Side-chain swaps in an antibody Fv against the PUB22 U-box domain

The target was the U-box domain of the E3 ubiquitin-protein ligase PUB22 from Arabidopsis thaliana.

Target sequence: EIPSFFLCPISLDIMKDPVIVSTGITYDRESIEKWLFSGKKNSCPVTKQVITETDLTPNHTLRRLIQSWCTLNASY

Starting Fv, numbered sequentially along each chain: VH: QVQLVQSGAEVKKPGASVKVSCKASGYDDDFYYIHWVRQAPGQRLEWMGWILPDDGRTRYSQKFQDRVTITRDTSTTTAYMELSSLRSEDTAVYYCALAEVGESGGALSIWGQGTMVTVSS VL: DIVMTQSPDSLAVSLGERATINCKSSQSLLMENTNKYYLAWYQQKPGQPPNLLIYWASTRASGVPDRFSGSGSGTDFTLTISSLQAEDVAVYYCHQSYSLPYTFGGGTKVEIK

This is the structural model for those sequences.
């Protein structure tokens, strides 16, 4: 069972490069960047508040947790 | 403004396949999921799978995994659901429904009109 | 698979009275990353596709009258119609989008008493 903290709200997959936006929600970088650039969107998908690409902060602790979980669950 | 228009009713024999189309209009980008949900007479709604037209990624209900294929044609903004090896219990109305990426927690905000598929006998 | 259990199966309510529909999930629908409950409610009238009423357990979809409200948390959710109107006669379904396969409740038929 994949912890829900590890899932990107956009891709619905385990995040490879989790980034926190100014609204406090964490997304996979590839997904949120595509949302903002290609999708012509300027808001957090979950909260609808305005965000920008410069508001994407790496979530290093979550990245390490995900990597550790994936190592322990090698079938992933 | 966004509409999902499905292909017409189908009557099939057991063992045949059916392919239902779902054309999306009024939506300019590929940032939505198209889900397929069926409803047999008097039964609850049953989720079959989704496709993300942006890259063609699919996920299927394990119940249907061996028999269902969901595809898309980006040039016509149309998704397709094909169900093979039909049985009488597959008689149902088949719906396509749209969920916007990242919004509403995957709630199905826009629905097609439904396609009745009848498997004879 | 997450089992969605609705109660009652059918409900008769006088015009203008409150209708209450319950939905219970076999596990929590709280998505911890977003802090939202991935629970939706749909209305379906005969011969029509379902129509989204509520998402994230309590957020009313656009165009849905104020008499419809959703509440609940964890595994226990409620749809309330505060003052039943004739056009509210329908079957109501809860739906979870927390994990695959997405699943629906068995439905609650609402009728005028």
């Amino acid at each position: 069972e994949i912890p829900s903290f590890f899932l990107c709200p956009i891709s619905l997959d385990i995040m490879k490069d989790p980034v926190i936006v100014s609204t406090g929600i964490t997304y996979d970088r590839e997904s949120i960047e595509k949302w903002l650039f290609s999708g012509k969107k300027n808001s957090c998908p979950v909260t609808k508040q305005v965000i920008t690409e410069t508001d994407l902060t790496p979530n290093h602790t979550l990245r390490r947790l995900i990597q550790s979980w994936c190592t322990l669950n090698a079938s992933y | 403004q966004v509409q999902l228009v499905q292909s017409g009713a189908e009557v099939k024999k057991p063992g045949a396949s059916v392919k239902v189309s779902c054309k999306a209009s009024g939506y300019d980008d590929d940032f939505y999921y198209i889900h397929w949900v069926r409803q047999a007479p008097g039964q609850r709604l049953e989720w079959m799978g989704w496709i993300l037209p942006d890259d063609g990624r699919t996920r299927y209900s394990q119940k249907f995994q061996d028999r269902v294929t969901i595809t898309r044609d980006t040039s016509t903004t149309t998704a397709y659901m094909e169900l093979s090896s039909l049985r009488s219990e597959d008689t149902a109305v088949y719906y396509c429904a749209l969920a916007e990426v990242g919004e509403s927690g995957g709630a199905l905000s826009i629905w097609g009109q439904g396609t009745m598929v009848t498997v004879s006998s | 698979d997450i089992v969605m259990t609705q109660s009652p199966d059918s409900l008769a309510v006088s015009l203008g009275e409150r209708a209450t529909i319950n939905c219970k999930s076999s596990q929590s629908l709280l998505m911890e990353n977003t802090n939202k409950y991935y629970l939706a409610w749909y209305q379906q009238k005969p011969g029509q596709p379902p129509n989204l009423l509520i998402y994230w357990a309590s957020t009313r979809a656009s165009g849905v009258p104020d008499r419809f409200s959703g509440s609940g948390s964890g595994t226990d959710f409620t749809l309330t119609i505060s003052s039943l109107q004739a056009e509210d006669v329908a079957v109501y379904y809860c739906h979870q989008s927390y994990s695959l396969p997405y699943t629906f409740g068995g439905g609650t038929k609402v009728e005028i008493k």

All structures and binding outcomes described here were predicted by computation, and none was measured.

The first mutant, VH p.Glu103Leu, scored level with the starting design. In CDR-H3, the glutamate had lain against target Lys48 and formed a salt bridge with it. Leucine gave up the charge pair but rested on target Pro45 as well as Lys48, so nonpolar contact may have made up the difference. The starting design remained the running best.

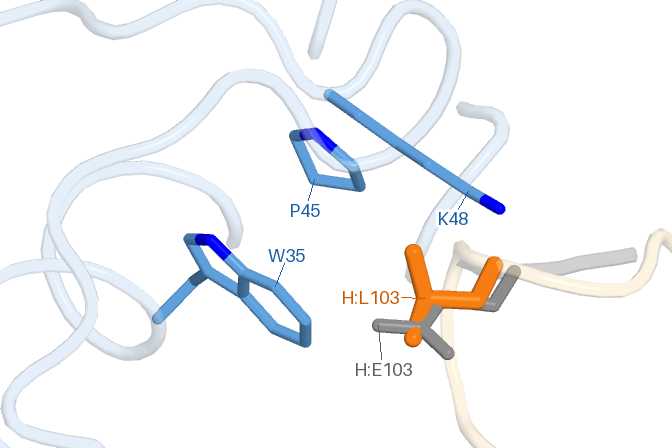
VH p.Glu103Leu is shown with the old side chain in gray, the new one in orange, and target Trp35, Pro45 and Lys48 in blue. Dashes in these pictures mark polar contacts in a single prediction; only those that persist from model to model count as bonds in the text.

VL p.Glu32Leu scored above the running best and was kept. This CDR-L1 residue lost its backbone hydrogen bond to target Ser4 but stayed against target Phe5, whose ring plausibly suited a hydrocarbon neighbor better than a carboxylate. VL Asn33 also met Phe5, and VH Tyr33 gained a hydrogen bond to the backbone of target Ser11.

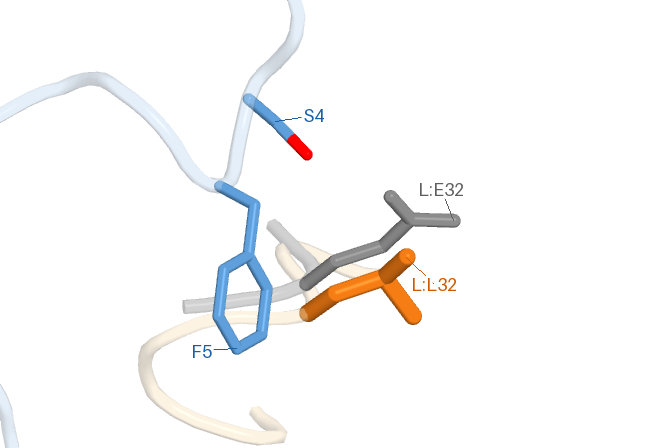
VL p.Glu32Leu is shown beside target Ser4 and Phe5.

With VH p.Leu52Lys, the design scored far above the running best, and the swap was carried forward. The CDR-H2 leucine had made no lasting contact, and lysine only grazed target Ile10. Elsewhere, VH Phe31 reached target Lys41 and VH Val101 replaced VH Glu103 against target Trp35, while VL Leu32 and Asn33 left target Phe5. The heavy-chain loops may have settled more favorably, but the lysine's own contact did not explain so large a gain.

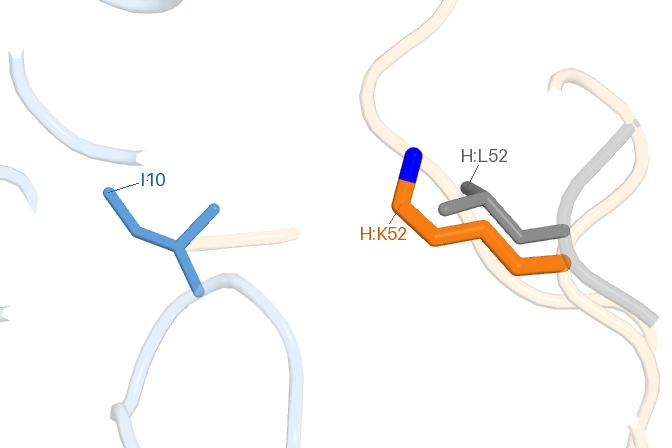
VH p.Leu52Lys is shown near target Ile10.

The double mutant VH p.Arg59Ile/VL p.Tyr98Trp scored far below the running best and was dropped. In CDR-H2, isoleucine offered nothing in place of the arginine's salt bridge to target Asp13. In CDR-L3, tryptophan merely brushed target Ser4, on which tyrosine had rested. The recently gained contacts with target Lys41 and Trp35, made by VH Phe31 and Val101, also disappeared. The lost charge pair was a likely cost, although this mutant could not separate the swaps.

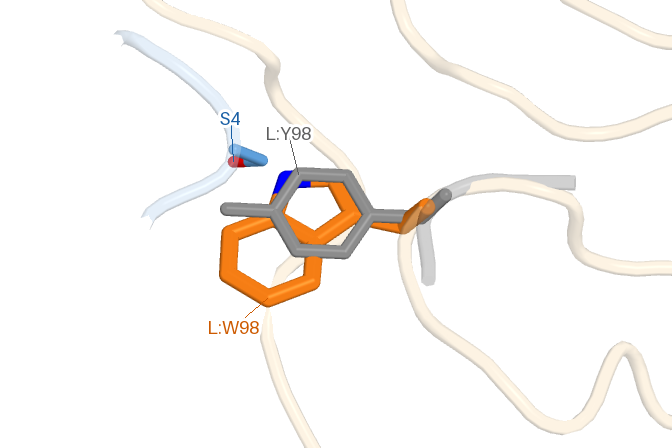
VL p.Tyr98Trp is shown beside target Ser4.

VL p.Thr34Ser scored far below the running best, so threonine stayed. From CDR-L1 it had fitted against target Pro9, Ile25 and Val46, whereas serine reached only Val46. Serine retains the hydroxyl but lacks the methyl group, which suggested that this small piece of hydrocarbon was needed to fill the nonpolar patch.

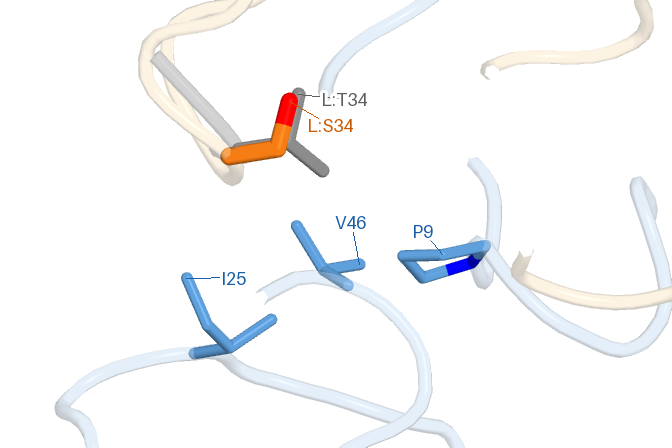
VL p.Thr34Ser is shown with target Pro9, Ile25 and Val46.

Together, the CDR-H2 swaps VH p.Trp50Leu/p.Arg57Leu scored far below the running best and were set aside. Tryptophan had covered target Leu12, while arginine had lain along target Ser11, hydrogen-bonded to its backbone and paired with target Asp13. Neither leucine held any steady contact. Leucine probably lacked the breadth of the indole and the reach and charge of arginine, though the share of each loss was unknown.

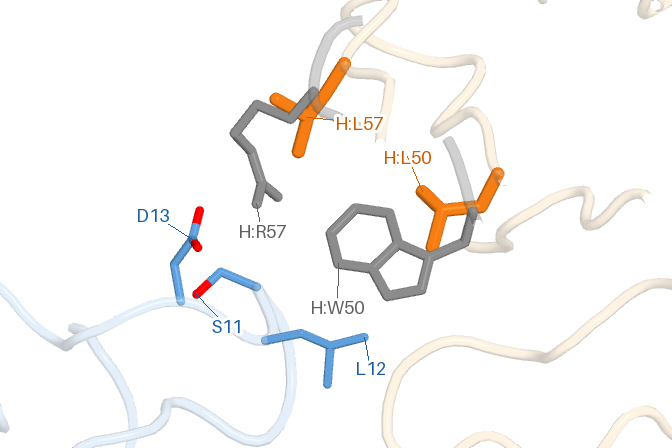
VH p.Trp50Leu/p.Arg57Leu is shown with target Ser11, Leu12 and Asp13.

The mutant VH p.Arg59Gly scored far below the running best and was discarded. Removing the side chain abolished the salt bridge to target Asp13, and VH Phe31, Trp50 and Val101 parted from target Lys41, Leu12 and Trp35, respectively. New contacts by VH Glu103 and VL Asn33 did not compensate. Glycine may also have loosened the backbone, but the missing positive charge was common to this mutant and the earlier one bearing isoleucine.

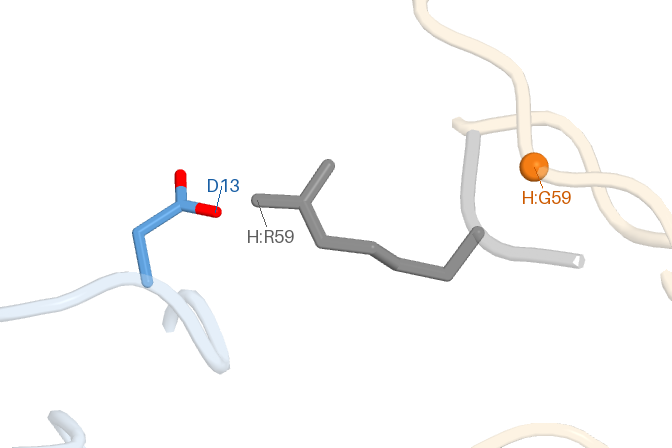
VH p.Arg59Gly is shown opposite target Asp13.

VH p.Asp54Tyr scored far below the running best and was not retained. The CDR-H2 aspartate had formed a salt bridge with Lys34 on a target helix, which the bulky, neutral tyrosine scarcely touched. VH Arg57 also lost its hydrogen bond to the backbone of target Ser11. Although VH Lys52 found a salt bridge with target Asp13, this apparently could not replace an acid facing Lys34.

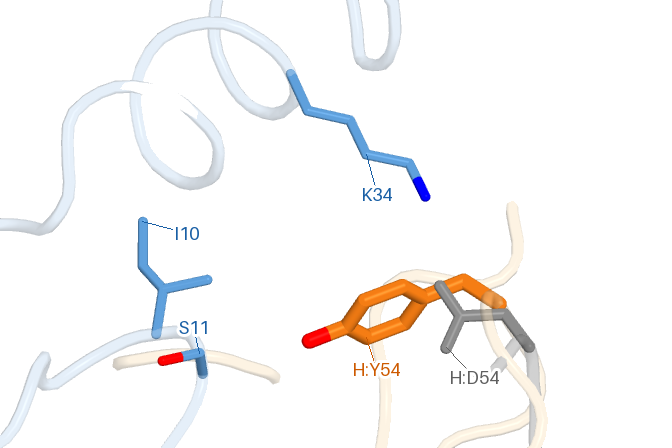
VH p.Asp54Tyr is shown with target Ile10, Ser11 and Lys34.

In CDR-H1, VH p.Phe31Tyr scored below the running best, and phenylalanine was kept. Its ring had nestled among target Lys34, Trp35, Gly39 and Lys41, but tyrosine held only Lys34 and Trp35. The added hydroxyl may have made the ring harder to seat in the same way, and new contacts from VH Glu103 to target Trp35 and Lys48 did not offset the change.

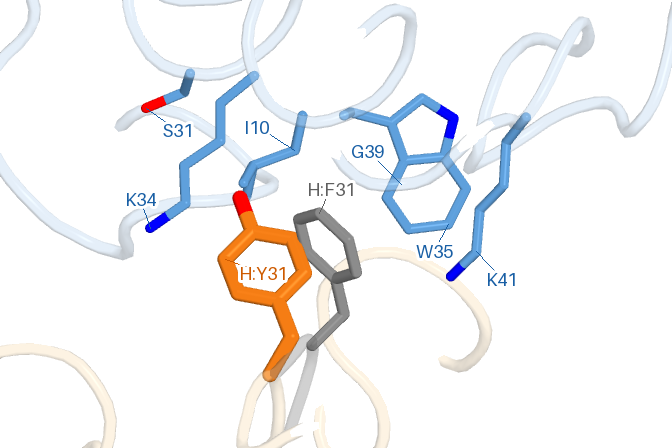
VH p.Phe31Tyr is shown among target residues including Lys34, Trp35, Gly39 and Lys41.

The combination VH p.Phe31Tyr/VL p.Lys36Ile scored far below the running best and was rejected. This time tyrosine lay against target Lys34, Trp35, Ser38 and Gly39 and hydrogen-bonded to the backbones of all but Trp35, yet it again missed Lys41. In CDR-L1, isoleucine only skimmed target Val46, against which the longer lysine had lain. The deeper fall than with tyrosine alone pointed to a cost from the VL swap, despite the added hydrogen bonds.

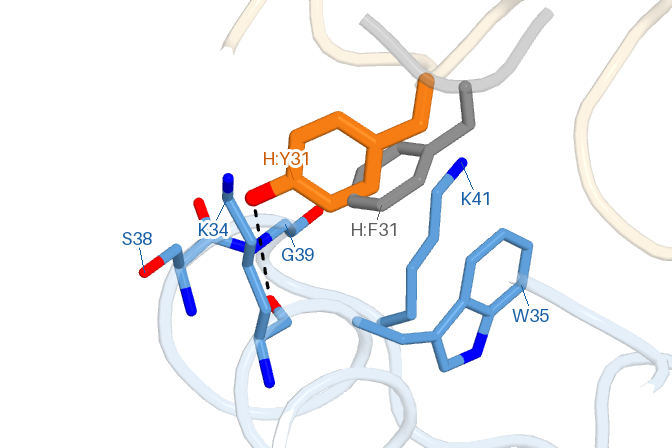
VH p.Phe31Tyr is shown with target Lys34, Trp35, Ser38, Gly39 and Lys41.

VL p.Leu32Trp scored far below the running best, leaving leucine in place. By this stage the leucine had no persistent target contact, whereas tryptophan did reach target Phe5. However, VH Val101 lost target Trp35, and VH Lys52 came close to the like charge of target Lys34. The large ring may have gained its local contact by disturbing the fit elsewhere.

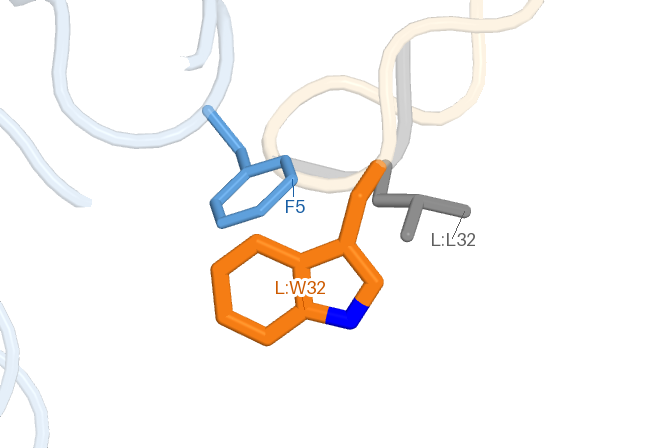
VL p.Leu32Trp is shown beside target Phe5.

VH p.Gly102Ser scored above the running best and took its place. Glycine and serine made the same backbone hydrogen bond from CDR-H3 to target Lys48. The differences appeared in VL, where Leu32 and Asn33 returned to target Phe5 and Asn33 hydrogen-bonded to the backbone of target Leu7. Serine, being less flexible, may have steadied the loop, but its own contacts did not account for the gain.

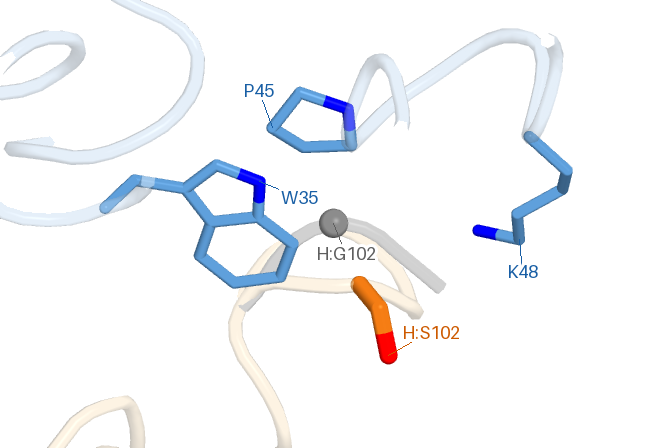
VH p.Gly102Ser is shown with target Trp35, Pro45 and Lys48.

The mutant VL p.Tyr98His scored about even with the running best and was not adopted. The smaller ring kept only a glancing contact with target Ser4, while neighboring VL Ser99 gained a hydrogen bond to target Glu1. These changes near the start of the target chain may have cancelled out.

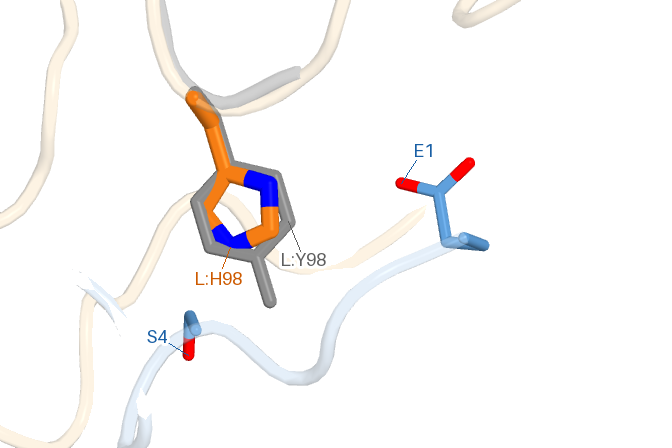
VL p.Tyr98His is shown near target Glu1 and Ser4.

With VH p.Asp28Thr/VL p.Met31Asn, the design scored above the running best, and both swaps were kept. Neither aspartate nor threonine at the CDR-H1 position engaged the target steadily. In CDR-L1, methionine had leaned on target Ser4, and asparagine lay against Phe5 instead, while VL Asn33 lost its hydrogen bond to the backbone of target Leu7. The shift toward Phe5 or the removal of a negative charge could have helped, but neither swap was tested alone.

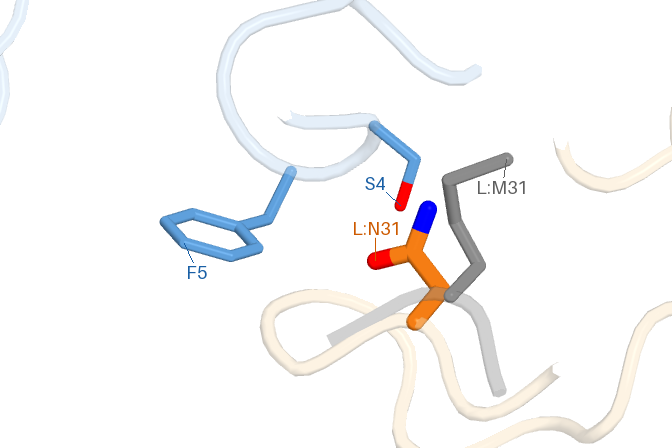
VL p.Met31Asn is shown with target Ser4 and Phe5.

VL p.Tyr98Arg scored on a par with the running best, which therefore stood. Tyrosine had both rested on target Ser4 and hydrogen-bonded to it. Arginine hardly met that residue, and VL Asn31 slipped off target Phe5. As with histidine, the result suggested that close contact with Ser4 from this position mattered little.

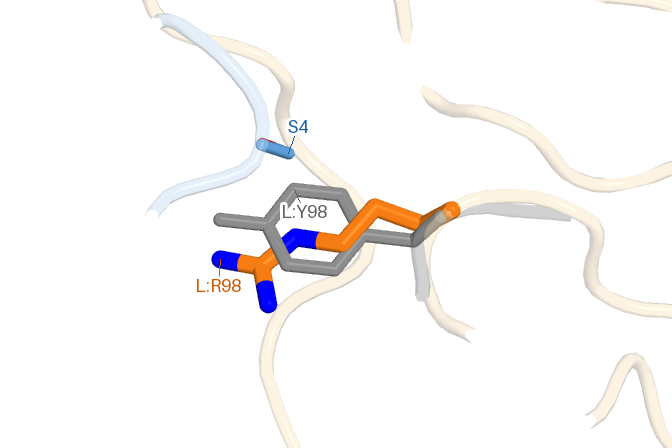
VL p.Tyr98Arg is shown beside target Ser4.

The best design overall carried VH p.Asp28Thr/p.Leu52Lys/p.Gly102Ser and VL p.Met31Asn/p.Glu32Leu. It scored far above the starting design, and its interface was predicted with confidence.

Final Fv: VH: QVQLVQSGAEVKKPGASVKVSCKASGYTDDFYYIHWVRQAPGQRLEWMGWIKPDDGRTRYSQKFQDRVTITRDTSTTTAYMELSSLRSEDTAVYYCALAEVSESGGALSIWGQGTMVTVSS VL: DIVMTQSPDSLAVSLGERATINCKSSQSLLNLNTNKYYLAWYQQKPGQPPNLLIYWASTRASGVPDRFSGSGSGTDFTLTISSLQAEDVAVYYCHQSYSLPYTFGGGTKVEIK

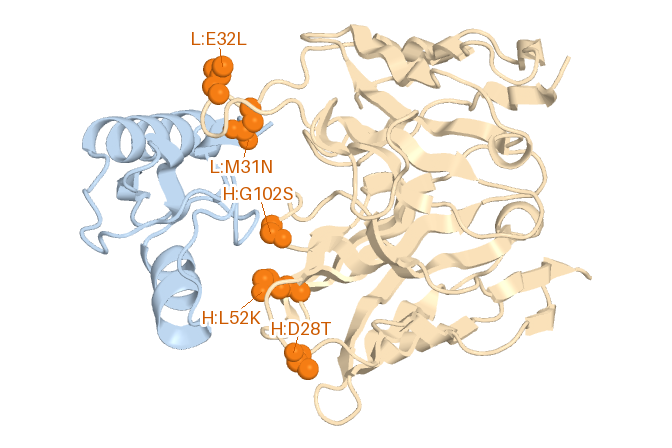
The whole final complex is shown with the target in pale blue, the binder in pale orange and the side chains that differ from the start as orange spheres.

The predictions favored a binder that answered the target's charges, with VH Arg57 and Arg59 facing target Asp13, VH Asp54 facing Lys34 and VH Asp29, which was never varied, facing Lys41. Aromatic and nonpolar groups accompanied these pairs: VH Phe31 against the target helix at Lys34 and Trp35, VH Tyr33 and Trp50 on target Leu12, and VH Val101 on target Ile10 and Trp35. VH Tyr33 also bonded to the target backbone at Ile10 and Ser11. Lysine at VH 52 and serine at VH 102 were preferred, apparently for indirect reasons.

In VL, the predictions favored threonine at 34 against target Pro9 and Val46, with VL Lys36 and Trp56 also covering Val46. Around target Phe5 they favored a medium-sized nonpolar residue at VL 32, flanked in the best design by asparagines. VH 103 tolerated leucine, and VL 98 histidine or arginine. The changes to avoid for predicted binding were stripping the CDR-H2 salt bridges, trimming the methyl from VL Thr34, adding a hydroxyl to VH Phe31, enlarging VL Leu32 to tryptophan and, probably, shortening VL Lys36.